# Minibinder replacements against a DUF4340 domain-containing protein

The target is a DUF4340 domain-containing protein from Eubacteriales.

Target sequence: MNVSKGFLKKLFGKDRIESVVLKENGFTIRMEKGEEIPLAFDQVKAVKSNFYFDQSTPYRMVTFVMKDEKEYTLNVSSDRAEIDSILQHYAKYQLQGDLPENVGAIKLILQYGLNDYTLRLENGSLIETKNGQESIYPLSTMEYYRVDKPSNLINLKFKDKKMFVRLSALHVTNLWLVMQILERVSEDKSWLI

Starting binder: LKVKEKDAPFFQALLFKVLGEPLFAEGKRRADESDDEEAVFREYSRQVQELKREIREVVAELQ

Here is the predicted structure of the unmutated complex.
Amino acid sequence: MNVSKGFLKKLFGKDRIESVVLKENGFTIRMEKGEEIPLAFDQVKAVKSNFYFDQSTPYRMVTFVMKDEKEYTLNVSSDRAEIDSILQHYAKYQLQGDLPENVGAIKLILQYGLNDYTLRLENGSLIETKNGQESIYPLSTMEYYRVDKPSNLINLKFKDKKMFVRLSALHVTNLWLVMQILERVSEDKSWLI
Amino acid sequence: LKVKEKDAPFFQALLFKVLGEPLFAEGKRRADESDDEEAVFREYSRQVQELKREIREVVAELQ
Repeated sequence: MNVSKGFLKKLFGKDRIESVVLKENGFTIRMEKGEEIPLAFDQVKAVKSNFYFDQSTPYRMVTFVMKDEKEYTLNVSSDRAEIDSILQHYAKYQLQGDLPENVGAIKLILQYGLNDYTLRLENGSLIETKNGQESIYPLSTMEYYRVDKPSNLINLKFKDKKMFVRLSALHVTNLWLVMQILERVSEDKSWLI
Repeated sequence: LKVKEKDAPFFQALLFKVLGEPLFAEGKRRADESDDEEAVFREYSRQVQELKREIREVVAELQ
């Protein structure tokens, strides 16, 4: 890895978000230097975050990626409860409602930003589109998921499939929501009888 | 440029977001073209672990 000192100075020296205030249909960020920026949920393209660098615990930072490609990055360490509330409200916006008890009712794009590859939930299945071809993975056949800490991937194992379906934590549309969904699917193991 | 010890995890995550996104995009593209997806993702995992090590070193040098 070769990064210049100028690149690091530019990246690490940006004005930081001081606080975030939830609003009816979005949130307002207040920058440390005083600028207030209202952001509407319908203008958010994705909410990117990471696990801790070598841990499965989410949210050392949260980046709001807007439809105009502007990005706003928040350090989670100081306002965790408010950030969790914003992520939950954004998830409610994405779902157009609360997280349903029956995860099979969810219609949601989970991962995009890769030209030839998308993952979505629809009709009780995870649908993978790759090079114009669809593969269908019924959620009822998901055996487990695993966070692979070294690679920062989430690996999904489906019955009778040799290969994992792999999610990149950096490329999912809302990591908080994806983890809630996967946890719900794993908890509802009664279908494995 | 000086990084406080308490802020190191945030700067590590920020740098990983910028540098790690291209790695997965390339790894996925190569896996789609390969007869051996496991080998491609094994190499991807090695690259991510190396990147994380280098990021940790860069941020530590700024403390």

Nothing here has been measured: every structure and binding effect comes from computational prediction.

## Around the target's K48, Y52 and M163

The first design has E to K at position 21, in binder helix 1, where the glutamate forms a salt bridge with target K48 and rests against L170 and H171. Honestly, the prediction looks like a step backward. The lysine keeps the L170 and H171 contacts but puts a positive charge beside K48, so attraction probably becomes repulsion.

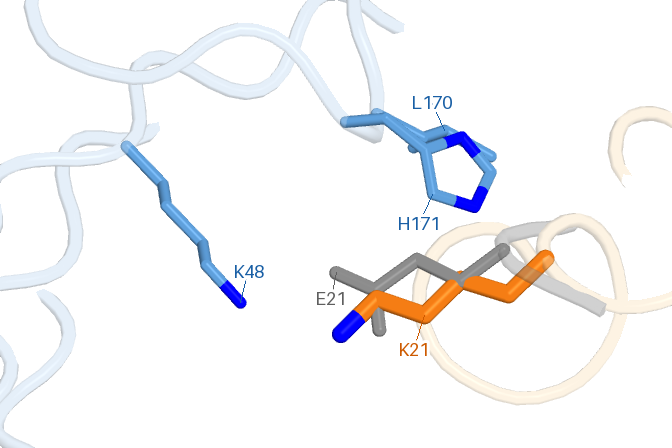
E to K at position 21 near target K48, L170 and H171, with the old side chain gray, the new one orange and target residues blue. The close-ups each come from a single predicted structure, whose polar contacts are dashed; a bond that most other predictions lack is treated as absent in the text.

Next come F to I at position 16 and L to E at position 62. F16, in helix 1, touches target N152 and L170, while L62, in helix 2, covers target F12. With both in place, predicted binding falls sharply. I16 meets Y52 instead, and E62 pairs with K5 and touches L8. Losing an aromatic ring and charging a hydrophobic contact could each be costly, but their effects cannot be separated here.

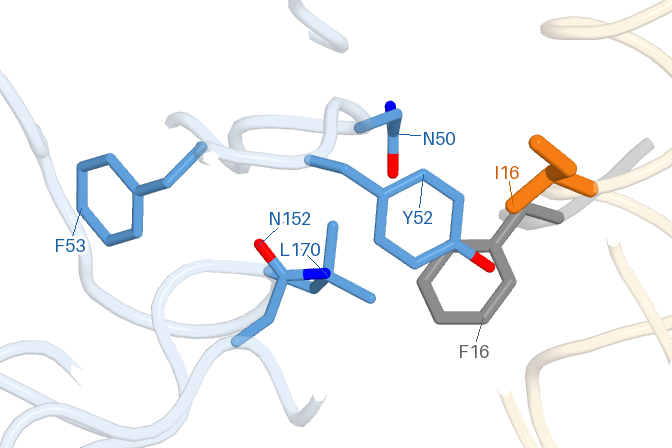
F to I at position 16, with target Y52, N152 and L170.

Now take E to L at position 38, where helix 2 lies against target M163. On this target, the model suggests a probable impairment. The leucine finds no lasting partner, and binder D32 loses its salt bridge to target K130. A nearby methionine is apparently not enough to make a hydrophobic replacement useful.

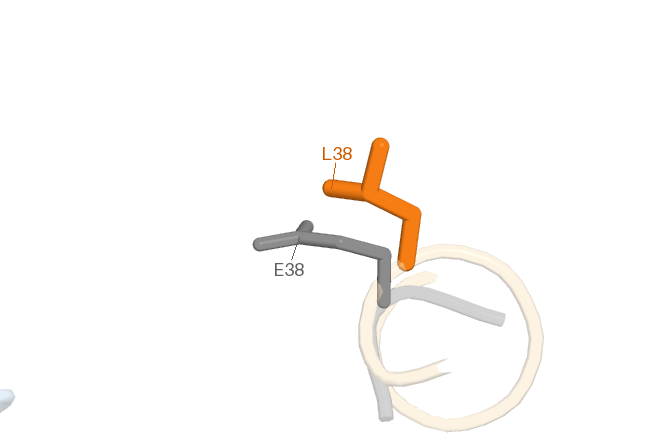
E to L at position 38, with the old binder overlaid on the new pose and no target residue close enough to draw.

The next replacement is Q to A at position 12, a helix 1 residue with no consistent target contact. The resulting binder is predicted to be about as tight as the best design so far. Alanine sits against target Y52 and F53, but so small a side chain probably buries too little surface to matter.

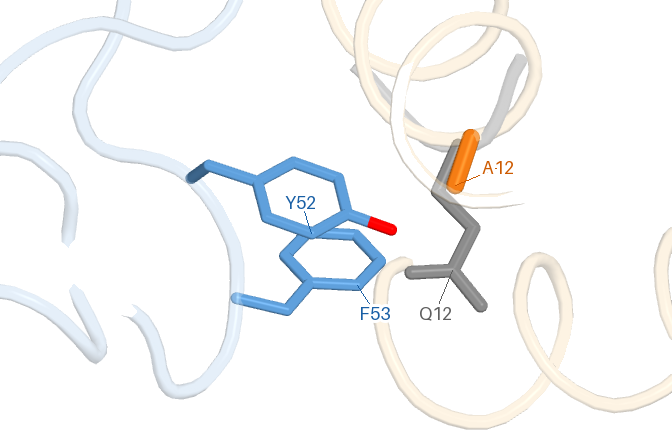
Q to A at position 12, with target Y52 and F53.

## The target's F53 loop and M61 strand

This design combines K to F at position 52 with I to Q at position 55, both in helix 2. K52 lies against target F53 and hydrogen bonds to the backbone of F53 and K149, while I55 touches target M1. The pair greatly reduces predicted affinity. The model cannot place the binder reliably, so there are no new contacts to interpret. Phenylalanine cannot donate lysine's side-chain hydrogen bonds and glutamine is more polar than isoleucine, so either could be responsible.

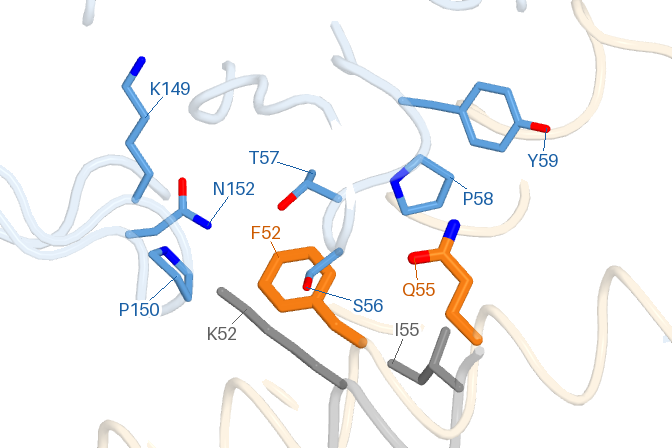
K to F at position 52 and I to Q at position 55, with target residues including Y59, K149, P150 and N152.

Consider F to V at position 10, where the helix 1 ring lies across target M61, T73 and N75. The computed verdict is an equivalent binder. Valine keeps N75 and exchanges the other contacts for Y59, which suggests that this surface does not require a ring.

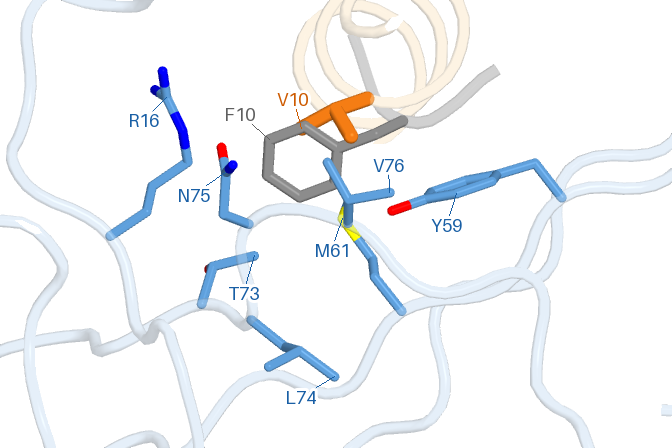
F to V at position 10, with target Y59, M61, T73 and N75.

With R to K at position 56, the change falls on a helix 2 residue that forms a salt bridge with target D54. Honestly, this one looks like a wash in the model. Lysine preserves the bridge and also touches F53, so either positive side chain seems to serve.

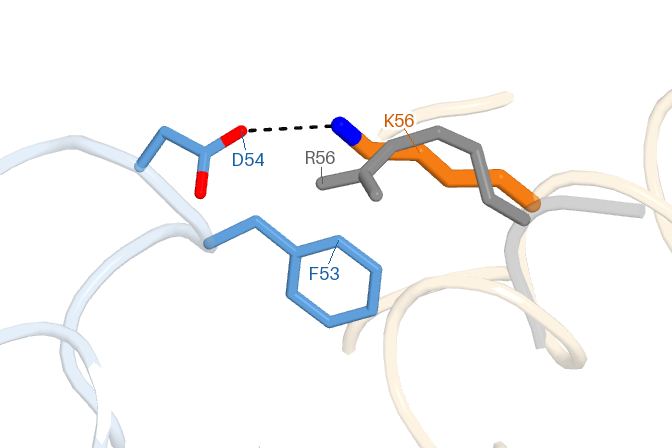
R to K at position 56, with target F53 and D54.

## The target's K130 edge and the F12 and M61 surfaces

Next is D to Y at position 32, where the helix 1 aspartate pairs with target K130. Predicted binding stays level. Tyrosine lies against Y117 and K130, while binder E37 loses its own bridge to K130. The added contact surface may roughly offset the lost charge pairs.

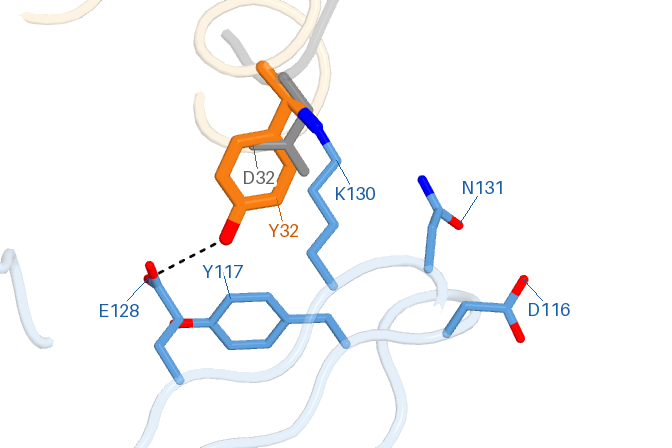
D to Y at position 32, with target Y117, K130 and N131.

A turn earlier in the helix comes K to S at position 28. The lysine leans on target Y117, with its charge close to the like charge of K130. The prediction points to a severe impairment. No reliable binding arrangement emerges, so the explanation is tentative. Serine removes the repulsion, but it also removes the carbon chain that covers Y117, and it supports helices less well.

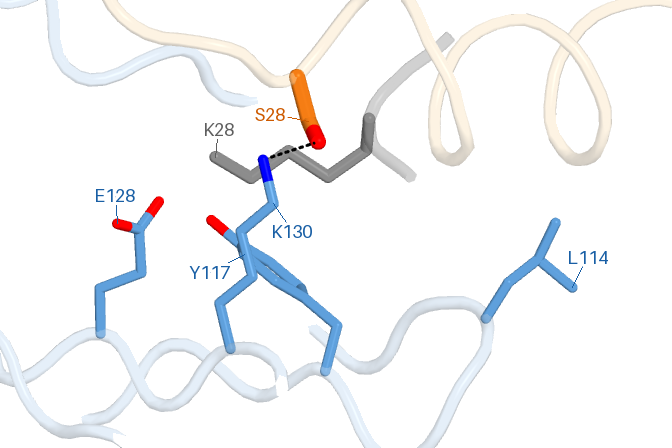
K to S at position 28, with target L114, Y117 and K130.

The following design has F to M at position 11, a helix 1 residue touching target F12 and R16. It is expected to bind about as tightly as the best design so far. Methionine gives up R16 but stays against F12, so a flexible hydrophobic side chain appears sufficient.

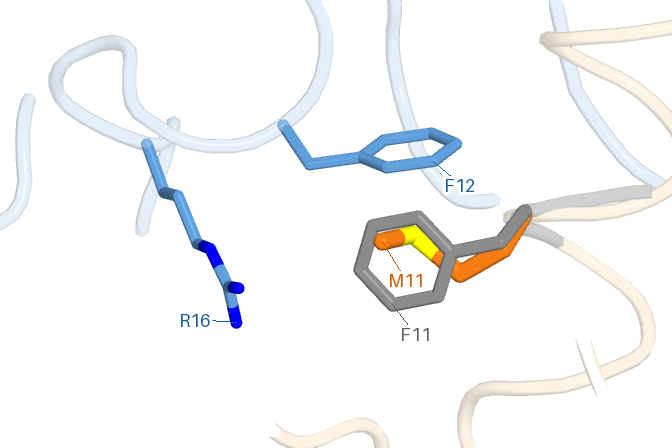
F to M at position 11, with target F12 and R16.

Next door is F to W at position 10, replacing the ring that covers target M61, T73 and N75. This replacement reduces predicted affinity. Tryptophan keeps those partners and adds R16 and L74, so the contacts alone do not explain the decline. The larger ring may fit awkwardly in this pose.

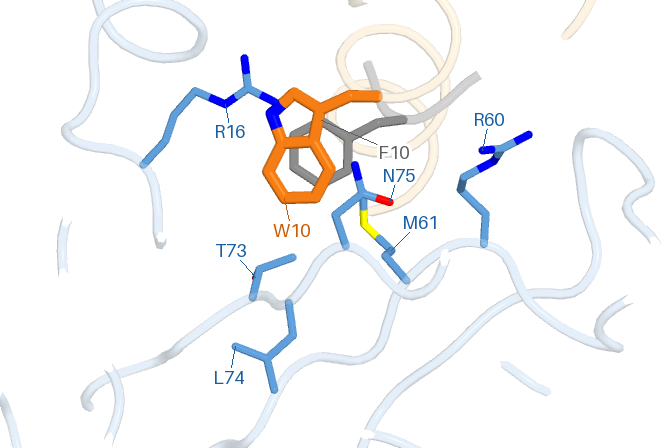
F to W at position 10, with target R16, M61, T73, L74 and N75.

Another design pairs K to M at position 17 with K to A at position 52. K17, in helix 1, touches target M61 and T63 and forms a salt bridge with E71, while K52 bonds to the backbone of target F53 and K149. The computed verdict is a heavily impaired binder. M17 settles among S49, N50, M61 and L170, and A52 keeps only a contact with F53. Both lysines' polar interactions are gone, which probably explains the loss, though neither replacement can be blamed alone.

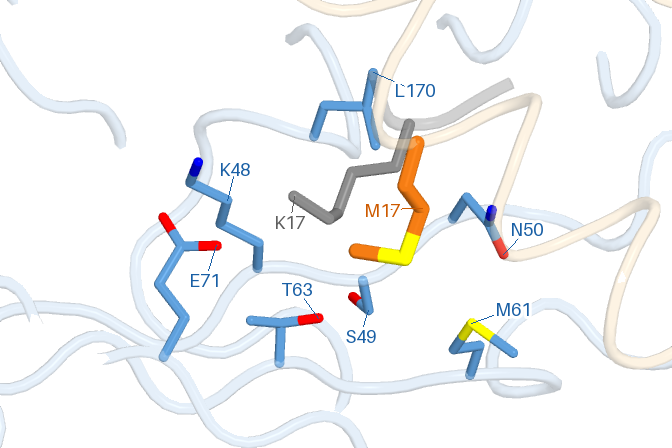
K to M at position 17, with target residues including M61, T63, E71 and L170.

## The target's Y117, R166 and P150

The starting binder is still the best design so far, and it now takes K to L at position 28. This is the lysine that rests on target Y117 near K130. Honestly, the prediction looks like an improvement. Leucine keeps Y117 and reaches L114, and binder D32 gains a hydrogen bond to target N131. Taken with the serine result, this suggests that the site needs nonpolar bulk and does better without the positive charge. L28 is carried forward.

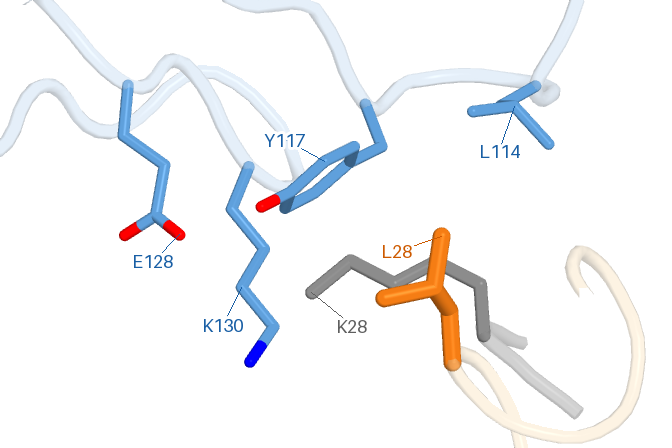
K to L at position 28, with target L114, Y117 and K130.

On that background come F to W at position 41 and Q to V at position 49, helix 2 residues touching target R166 and P150, respectively. With both in place, predicted binding rises. Each keeps its partner, while binder F10 and K17 shift their contacts on the target's strands. Tryptophan offers arginine a broader aromatic face, and valine is a nonpolar match for proline, but either could account for the gain. Both join L28 in the best design so far.

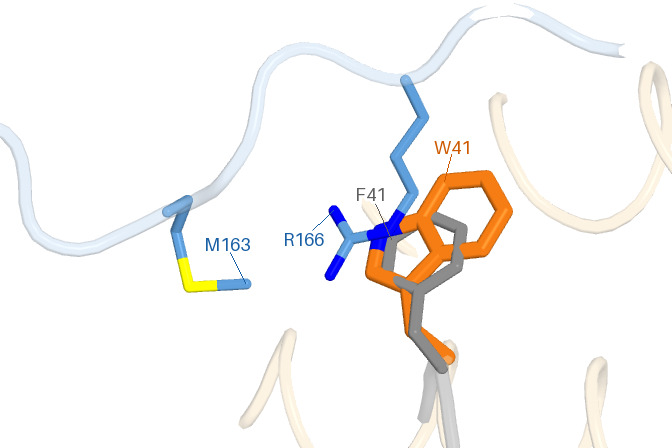
F to W at position 41, with target M163 and R166.

## Along binder helix 1

Next is Y for the ring that now touches only target F12: F to Y at position 11. The model indicates a probable impairment. Tyrosine still meets F12, but binder K17 loses target T73 and binder E21 loses a backbone hydrogen bond with target H171. Since methionine is tolerated in the starting binder, the added hydroxyl may be a poor match for this hydrophobic spot.

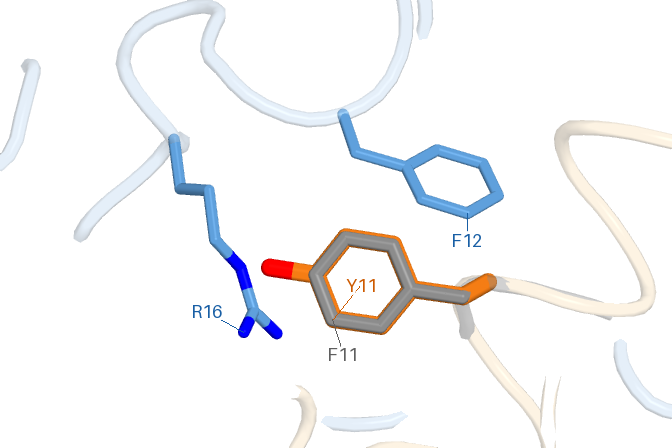
F to Y at position 11, with target F12 and R16.

F to W at position 10 returns, this time with the phenylalanine lying against target R16, Y59 and N75. The resulting binder is predicted to be about as tight as the best design so far. Tryptophan keeps the same partners and is not carried forward. Its earlier penalty may be absent because this position now sits differently, away from M61 and T73.

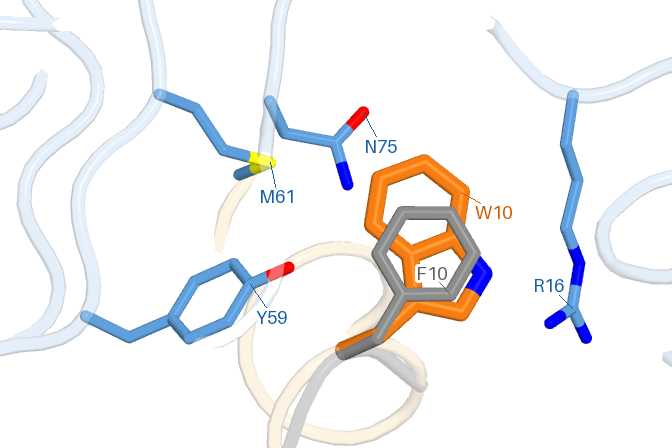
F to W at position 10, with target R16, Y59, M61 and N75.

Then comes R to Y at position 29, where the arginine has no persistent target partner. The replacement greatly reduces predicted affinity. Tyrosine finds no partner either, yet binder Q12, A13 and F16 all lose contact with target Y52. The local contacts do not explain this, and an indirect effect on the binder's shape or placement is only a guess.

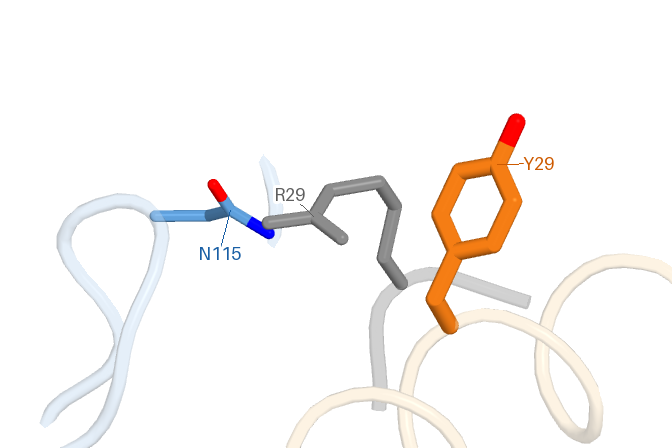
R to Y at position 29, with target N115.

Now consider E to Y at position 21. In the best design so far, the glutamate pairs with target K48, touches H171 and makes a backbone hydrogen bond with it. The computed verdict is an improved binder. Tyrosine lies against Y112, L114 and H171 and hydrogen bonds to the backbone of Y112 and G113. These interactions probably more than repay the lost salt bridge, whereas lysine gives up the bridge and adds repulsion. Y21 is kept.

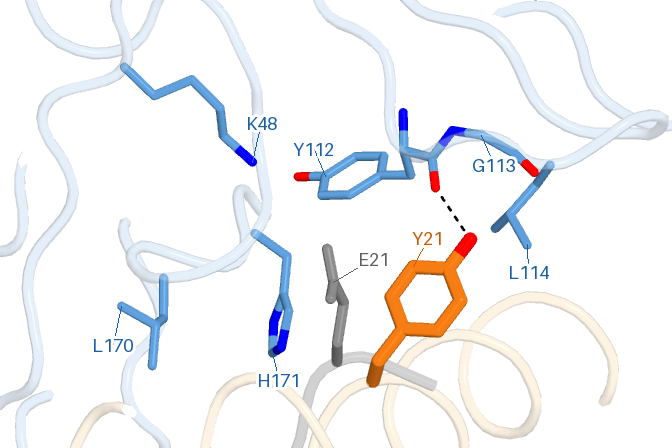
E to Y at position 21, with target K48, Y112, G113, L114 and H171.

## What this target wants from a binder

The best design overall carries Y21, L28, W41 and V49. It has a confidently modelled interface and is predicted to bind far better than the starting binder.

Final binder: LKVKEKDAPFFQALLFKVLGYPLFAEGLRRADESDDEEAVWREYSRQVVELKREIREVVAELQ

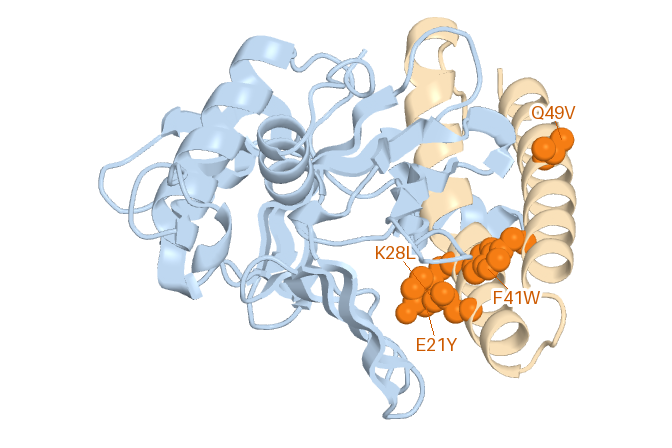
The final complex, with the target pale blue, the binder pale orange and the side chains that differ from the start as orange spheres.

The predictions favor hydrophobic coverage around the target's Y112, L114 and Y117. Binder position 21 does well with tyrosine, which combines a ring with hydrogen bonding to the backbone, and position 28 with leucine. On helix 2, tryptophan at 41 against target R166 and valine at 49 against P150 are favored as a pair.

The models also place binder L1, F11, L14, L15, V18, L19, I55, V58 and L62 over the target's nonpolar M1, F7, L8, L11 and F12, although most of these are never varied. They support keeping F16 near target L170, K17 paired with E71 and K52 bonded to the backbone of F53 and K149, with the caution that these change only in double replacements. Positions 10, 12, 32 and 56 show some tolerance, with both residues tried at 56 being positive.

The predictions argue against lysine at 21, serine at 28, leucine at 38 and tyrosine at 11 or 29. Tryptophan at 10 is neutral at best, so extra size or extra contacts alone are no reason to expect tighter binding.